# Reading the interface between a minibinder and nuclear transport factor 2

Target, nuclear transport factor 2 from Coemansia: MGGVPTEQRISQAISHGEKFVDQYYKSFSKSVGKFYTPESRIIWNGQGFSGEQFTQVLPELQKTLLHFDVTSYDAQPLGPPSNSSLTMINVSGLVKIDRKKQFAQQFVVQKTGNLSYIVSDCFRLV

Starting design, a 63-residue minibinder: PSLEEILANDDARDLYQIRLRLLEAVKKEEEKKGGPSRKSRILREAAAAFRRAAIKEVERARQ

Predicted structure:
Amino acid sequence: MGGVPTEQRISQAISHGEKFVDQYYKSFSKSVGKFYTPESRIIWNGQGFSGEQFTQVLPELQKTLLHFDVTSYDAQPLGPPSNSSLTMINVSGLVKIDRKKQFAQQFVVQKTGNLSYIVSDCFRLV
Amino acid sequence: PSLEEILANDDARDLYQIRLRLLEAVKKEEEKKGGPSRKSRILREAAAAFRRAAIKEVERARQ
Repeated sequence: MGGVPTEQRISQAISHGEKFVDQYYKSFSKSVGKFYTPESRIIWNGQGFSGEQFTQVLPELQKTLLHFDVTSYDAQPLGPPSNSSLTMINVSGLVKIDRKKQFAQQFVVQKTGNLSYIVSDCFRLV
Repeated sequence: PSLEEILANDDARDLYQIRLRLLEAVKKEEEKKGGPSRKSRILREAAAAFRRAAIKEVERARQ
């Protein structure tokens, strides 16, 4: 843990979070798998998956979770300035299954150049 | 809780629907492979997790 993040780090994290949230949920029904790596750590409704395992489960989730309506999100920089590529993102909203259900999701994402990859993903239907 | 009780609780029912889709995927995979596979076992574990989540919703509602 370092000191208070600079205004620049906070602003960069907010911008990164906004872009990631837009891209993630817009692509959920199709190419969302591109954000996961074999090293990703995923917990969905209390069940843990490696990124490798999650690639087997994700197609069925994509068929079941039909439409995301993001209500709000927050982002903040994570880690010391020497590792400024990490952003923690908290999301809440509604997702359609048979009916709309509230969800909460937390990501830690790593920016590498112009690309973002999920380090951790914690999702819960609430 | 019984299956009837799970399906009567809207929150539990939504979680249980995810489980049912995962079990159908298990069935299709095992038919394709002529038996259990690594993929079908992963899908089965996921289905079990969503069943546990559905049960927790029913138990929360009983309070």

The target site combines nonpolar residues, including Phe49, Val57, Leu61, Ile97 and Leu125, with charged ones, including Glu52, Glu60, Asp98, Arg99 and Lys101. The binder meets it with helices 2 and 3.

Each trial alters the working design, meaning the best so far, and is compared with it. All structures and outcomes express a computer model's judgment of the interface, not a laboratory measurement.

## Trial 1

Binder Arg38, in helix 3, forms a salt bridge with target Glu52. What does R38K do?

Prediction: Affinity is expected to stay about the same. Lys38 keeps the positive charge and the bridge. The starting sequence remains the working design.

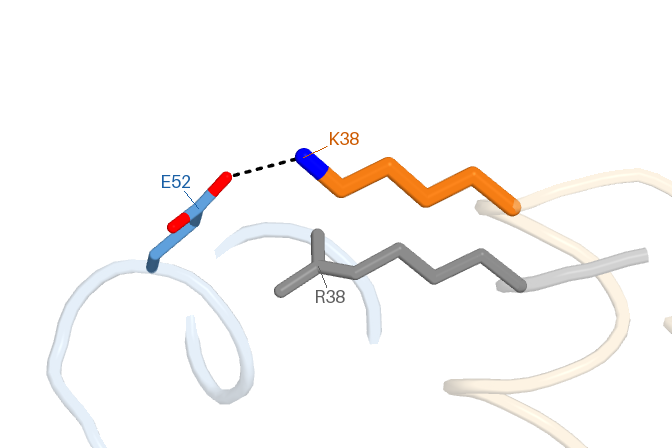
R38K beside target Glu52, with the old side chain in gray, the new one in orange and the target in blue. In every panel, a dashed line is a polar contact in that particular model; the text counts only contacts that most of the models share.

## Trial 2

In binder helix 3, Glu45 grazes target Gln47, while Ala61 has no lasting target contact. What follows from E45S with A61E?

Prediction: The pair is computed to be neutral and is not kept. Ser45 still grazes Gln47 and Glu61 finds no partner, so both positions seem peripheral.

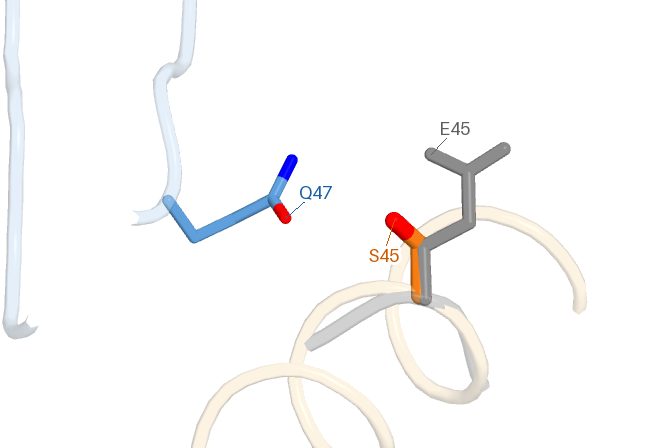
E45S beside target Gln47.

## Trial 3

Binder Ala25, in helix 2, rests against target Glu60, and binder Lys39, in helix 3, against target Gln56. How do A25G and K39Q fare together?

Prediction: The modelled interface deteriorates, and both replacements are dropped. The binder can no longer be placed reliably. Glycine may loosen helix 2, but its effect cannot be separated from that of Gln39.

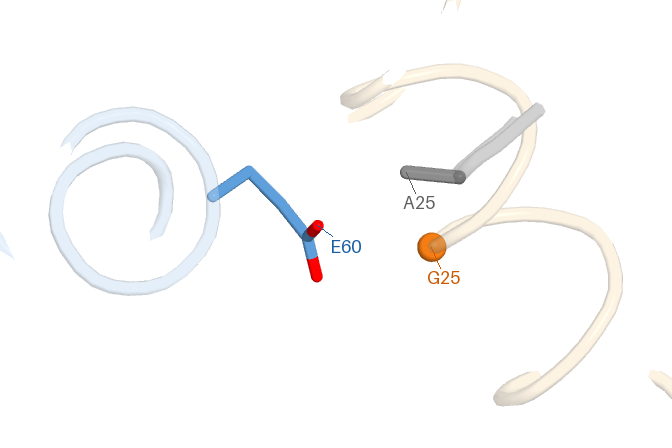
A25G beside target Glu60.

## Trial 4

Binder Asp10, in helix 2, lies against target Arg99 and shares a backbone hydrogen bond with it. What is the effect of D10I?

Prediction: This replacement is expected to enhance affinity, and it joins the working design. Ile10 only brushes target Arg99 and Lys101, but binder Asp14 gains a salt bridge with Lys101. Removing one of several clustered acidic side chains may let another pair more effectively.

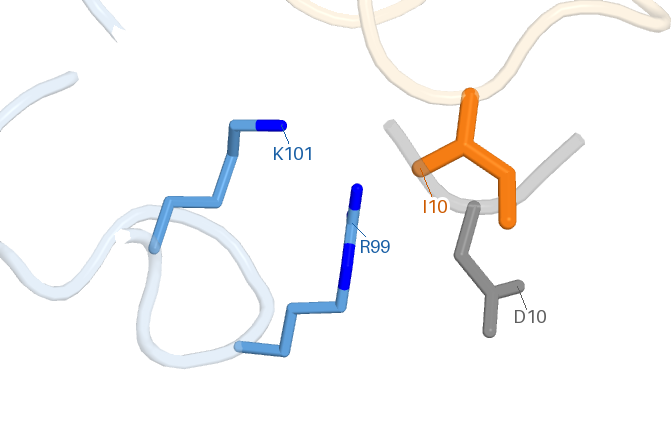
D10I with target Arg99 and Lys101.

## Trial 5

Binder Leu22, in helix 2, sits against target Val57 and Glu60. How does the complex respond to L22H?

Prediction: Histidine is predicted to destabilize the complex greatly, so Leu22 stays. No dependable binding arrangement emerges. A rigid, polar ring probably fits poorly where an aliphatic side chain met Val57.

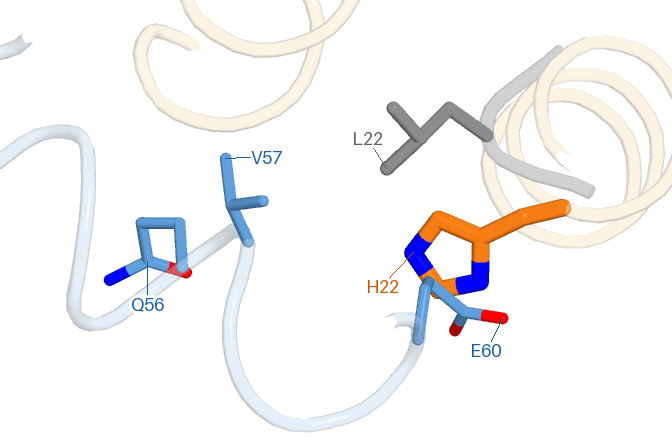
L22H, overlaid on the earlier design's pose, with target Gln56, Val57 and Glu60.

## Trial 6

Binder Lys39 now makes only glancing contact with target Gln56. What happens with K39G?

Prediction: The variant is expected to be a much weaker binder and is set aside. Its position on the target becomes uncertain. So small a contact hardly explains this; more likely, flexible glycine unsettles helix 3.

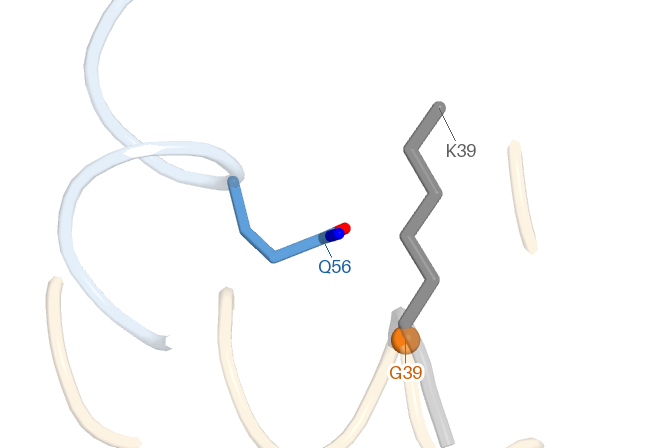
K39G beside target Gln56.

## Trial 7

Binder Asp11, in helix 2, forms a salt bridge with target Lys101, and binder Ala49, in helix 3, touches target Gln47 and Phe49. What do D11Y and A49L do together?

Prediction: The combination is computed to be unfavorable, leaving the working design unchanged. Tyr11 has no stable partner, while Leu49 keeps alanine's neighbors. Binder Gln17 gains a hydrogen bond to target Asp98, and binder Arg52 loses its bond to Gln47. The missing salt bridge, the added bulk at position 49, or both could be responsible.

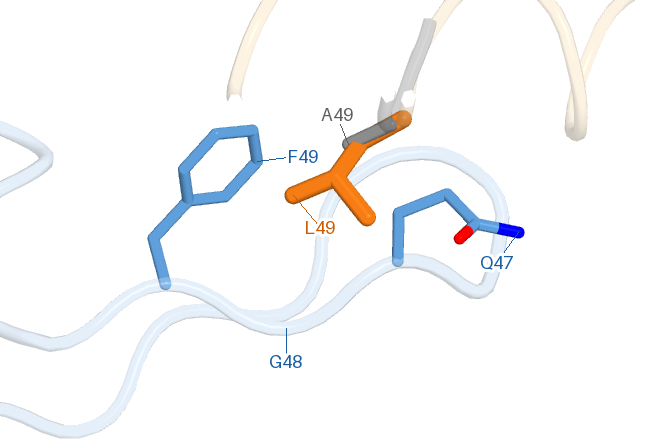
A49L with target Gln47, Gly48 and Phe49.

## Trial 8

Binder Leu22 still contacts target Val57 and Glu60. How does L22I compare?

Prediction: The modelled interface improves, and Ile22 is carried forward. It touches the same two residues, and binder Leu43 gains contact with Val57. Isoleucine is nonpolar like leucine but branches nearer the backbone, which may help both helices settle around that valine.

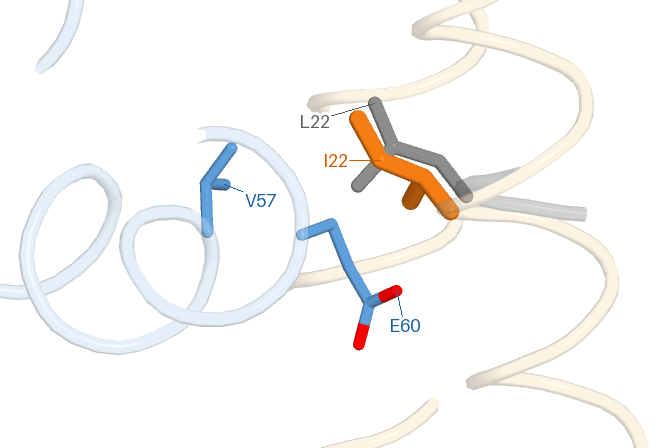
L22I with target Val57 and Glu60.

## Trial 9

Binder Asp14, in helix 2, touches target Ile97 and Lys101, forming a salt bridge with the lysine while lying near the like charge of target Asp98. What does D14A do?

Prediction: The replacement is expected to reduce affinity and is not adopted. Ala14 scarcely reaches target Ile97, Lys101 and Leu125, though binder Ile10 gains contact with Lys101. Losing the bridge and packing apparently costs more than relieving the repulsion returns.

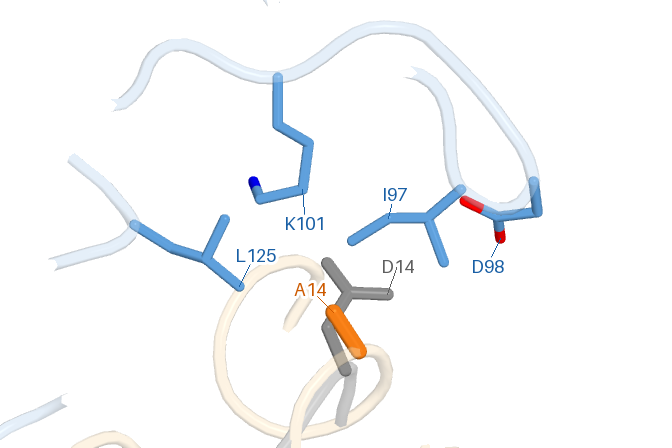
D14A with target Ile97, Asp98, Lys101 and Leu125.

## Trial 10

Binder Asp14 thus remains against target Ile97 and paired with Lys101. What about D14M?

Prediction: A weaker binder is expected, so aspartate stays. Met14 reaches target Leu65, Ile97 and Leu125, and binder Phe50 gains contact with target Leu61. However, the salt bridge disappears, and binder Arg21 and Ala25 lose contact with target Lys63 and Glu60, respectively. The longer side chain may displace helix 2.

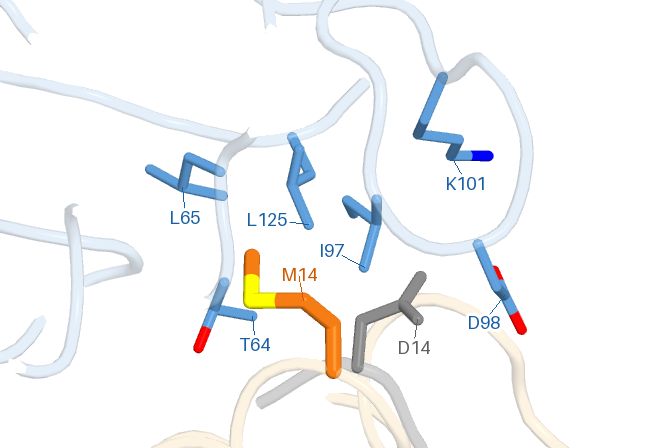
D14M with target Thr64, Leu65, Ile97, Asp98, Lys101 and Leu125.

## Trial 11

Binder Asp14 pairs with target Lys101 near Ile97 and Asp98, while binder Gln17, one turn along helix 2, has no persistent target contact. How does D14A with Q17L fare?

Prediction: Together they are predicted to stabilize the complex, and both enter the working design. Ala14 meets Ile97 and Lys101, and Leu17 lies against Asp98. Binder Ile10, Leu15 and Ile18 gain contacts with target Lys101, Leu125 and Leu65, respectively, although some others go, including binder Arg21's hydrogen bond to target Thr64.

Since D14A alone is computed to be unfavorable, Q17L makes the difference in this background. Leucine may supply packing that alanine cannot, and both residues suit a helix.

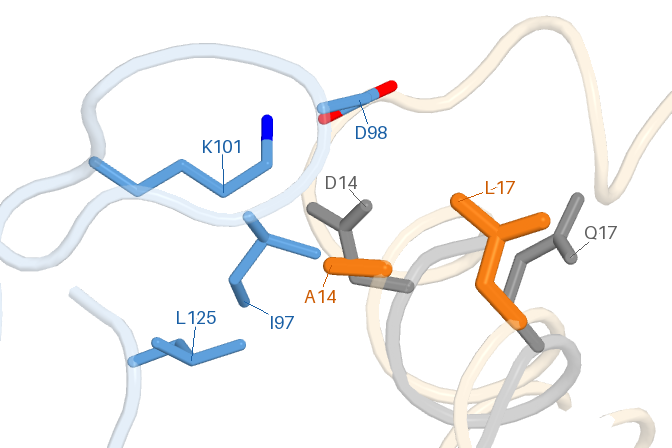
D14A and Q17L with target Ile97, Asp98, Lys101 and Leu125.

## Trial 12

Binder Ile10 now rests against target Arg99 and Lys101. What happens when I10D restores the starting residue?

Prediction: This variant is expected to be a stronger binder and becomes the working design. Asp10 forms a salt bridge with Arg99 and touches Lys101, while binder Glu57 gains a hydrogen bond to target Asn45. The contrast with trial 4 suggests that context matters: with Asp14 gone, an acid here may engage the basic patch with less charge crowding.

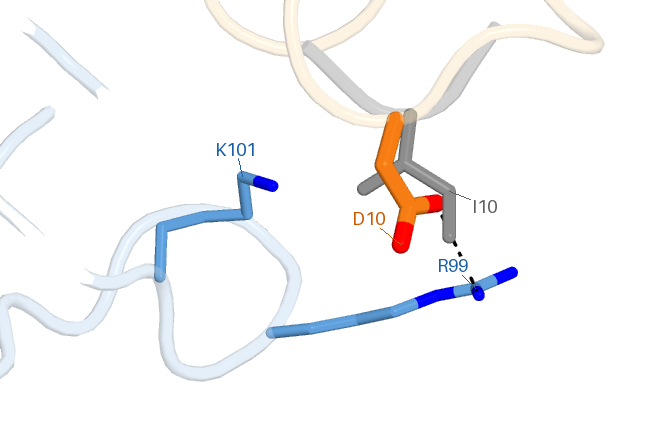
I10D with target Arg99 and Lys101.

## Trial 13

Binder Ala14 touches target Ile97. In helix 3, binder Glu57 has a hydrogen bond to target Asn45 and a salt bridge with target Arg124. What comes of A14F with E57T?

Prediction: The modelled interface deteriorates sharply, and neither replacement is kept. Phe14 contacts target Thr64, Leu65, Ile97 and Leu125, but Thr57 loses both of glutamate's partners. Despite gains by binder Arg21 and Lys39, Asp10, Leu15 and Leu17 each lose a target contact. The ring may wedge helix 2 away, or the lost polar links may matter more.

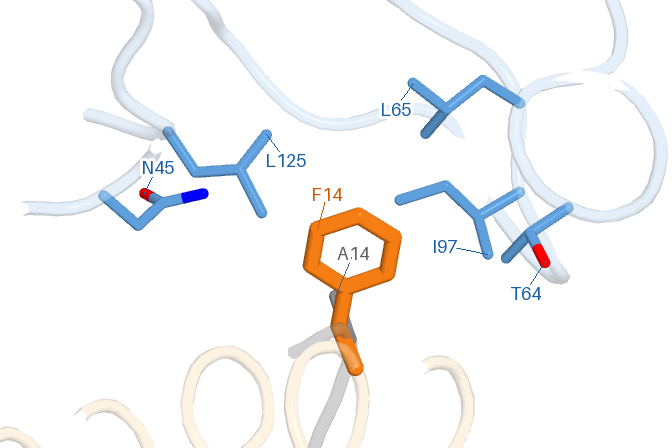
A14F with target Asn45, Thr64, Leu65, Ile97 and Leu125.

## Trial 14

Binder Arg38 still pairs with target Glu52. What does R38K do in the present background?

Prediction: Again the replacement is computed to be neutral, and arginine stays. Lys38 preserves the bridge, while binder Leu43 loses contact with target Val57 at no evident cost.

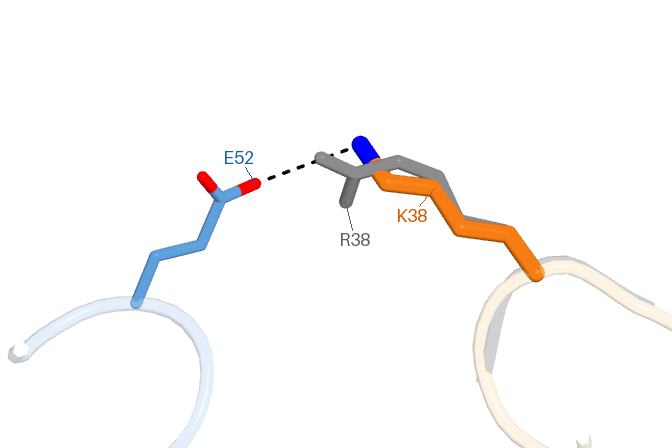
R38K beside target Glu52.

## Trial 15

Binder Arg13, in helix 2, forms a salt bridge with target Asp98 but sits near the positive charge of target Arg99. How does R13N fare?

Prediction: Asparagine is predicted to destabilize the complex, so Arg13 is retained. Asn13 only skims Asp98, and binder Leu17 trades Asp98 for target Thr64. Binder Asp10 and Arg21 also lose packing against the target. The bridge probably helps position helix 2, outweighing the nearby repulsion.

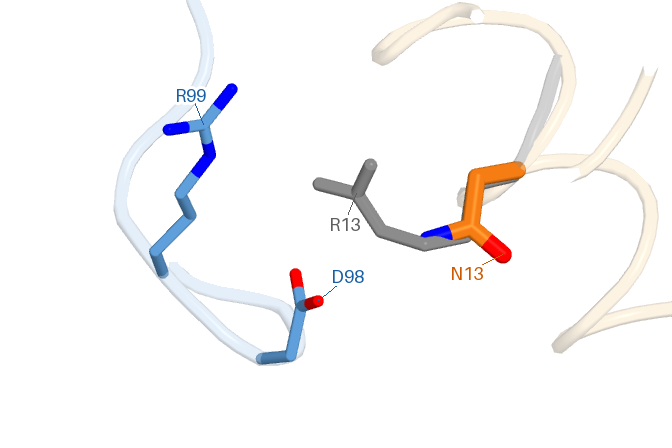
R13N with target Asp98 and Arg99.

## Trial 16

Binder Arg38 offers a positive charge to target Glu52. What is the effect of R38N?

Prediction: The modelled interface is about as good as before, and the working design stands. Asn38 makes no regular target contact, while binder Phe50 gains one with target Leu61. The bridge appears dispensable, perhaps because water competes for its charges.

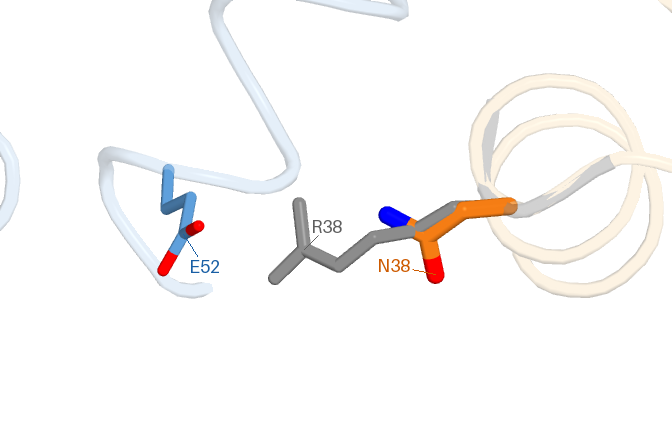
R38N beside target Glu52.

## The final design and what the target wants

The best design comes from trial 12 and differs from the start by D14A, Q17L and L22I. It is expected to be a much stronger binder than the start, and its interface is modelled with confidence.

Final sequence: PSLEEILANDDARALYLIRLRILEAVKKEEEKKGGPSRKSRILREAAAAFRRAAIKEVERARQ

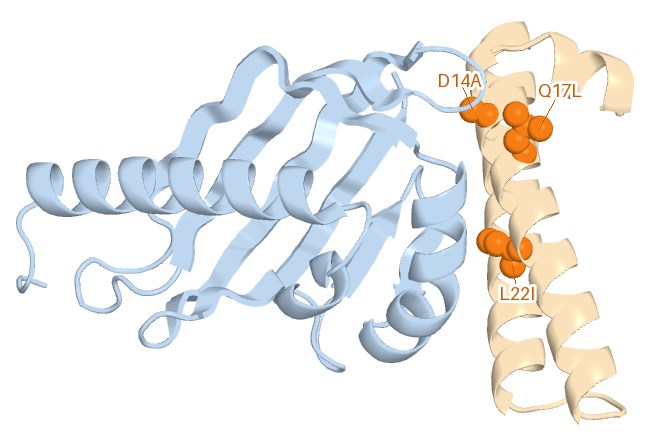
The whole final complex, with the target in pale blue, the binder in pale orange and side chains that differ from the start as orange spheres.

On binder helix 2, the predictions favor complementary charges: Asp10 and Asp11 facing target Arg99 and Lys101, and Arg13 facing target Asp98. They favor a small Ala14 when Leu17 accompanies it, and aspartate over isoleucine at position 10 in that setting. Nonpolar Leu15 and Ile18 cover target leucines, and position 22 suits an aliphatic side chain, with isoleucine the best of those tried.

On binder helix 3, Ile42, Leu43, Ala46, Ala49 and Phe50 provide nonpolar packing around target Phe49, Gln56 and Val57, while binder Arg52 and Glu57 add polar links, though none of these is varied alone. Position 38 tolerates losing its charge.

The predictions argue against histidine at binder position 22, glycine at 39, giving up the salt bridge at 13, and probably large side chains at 14, even when they reach more of the target.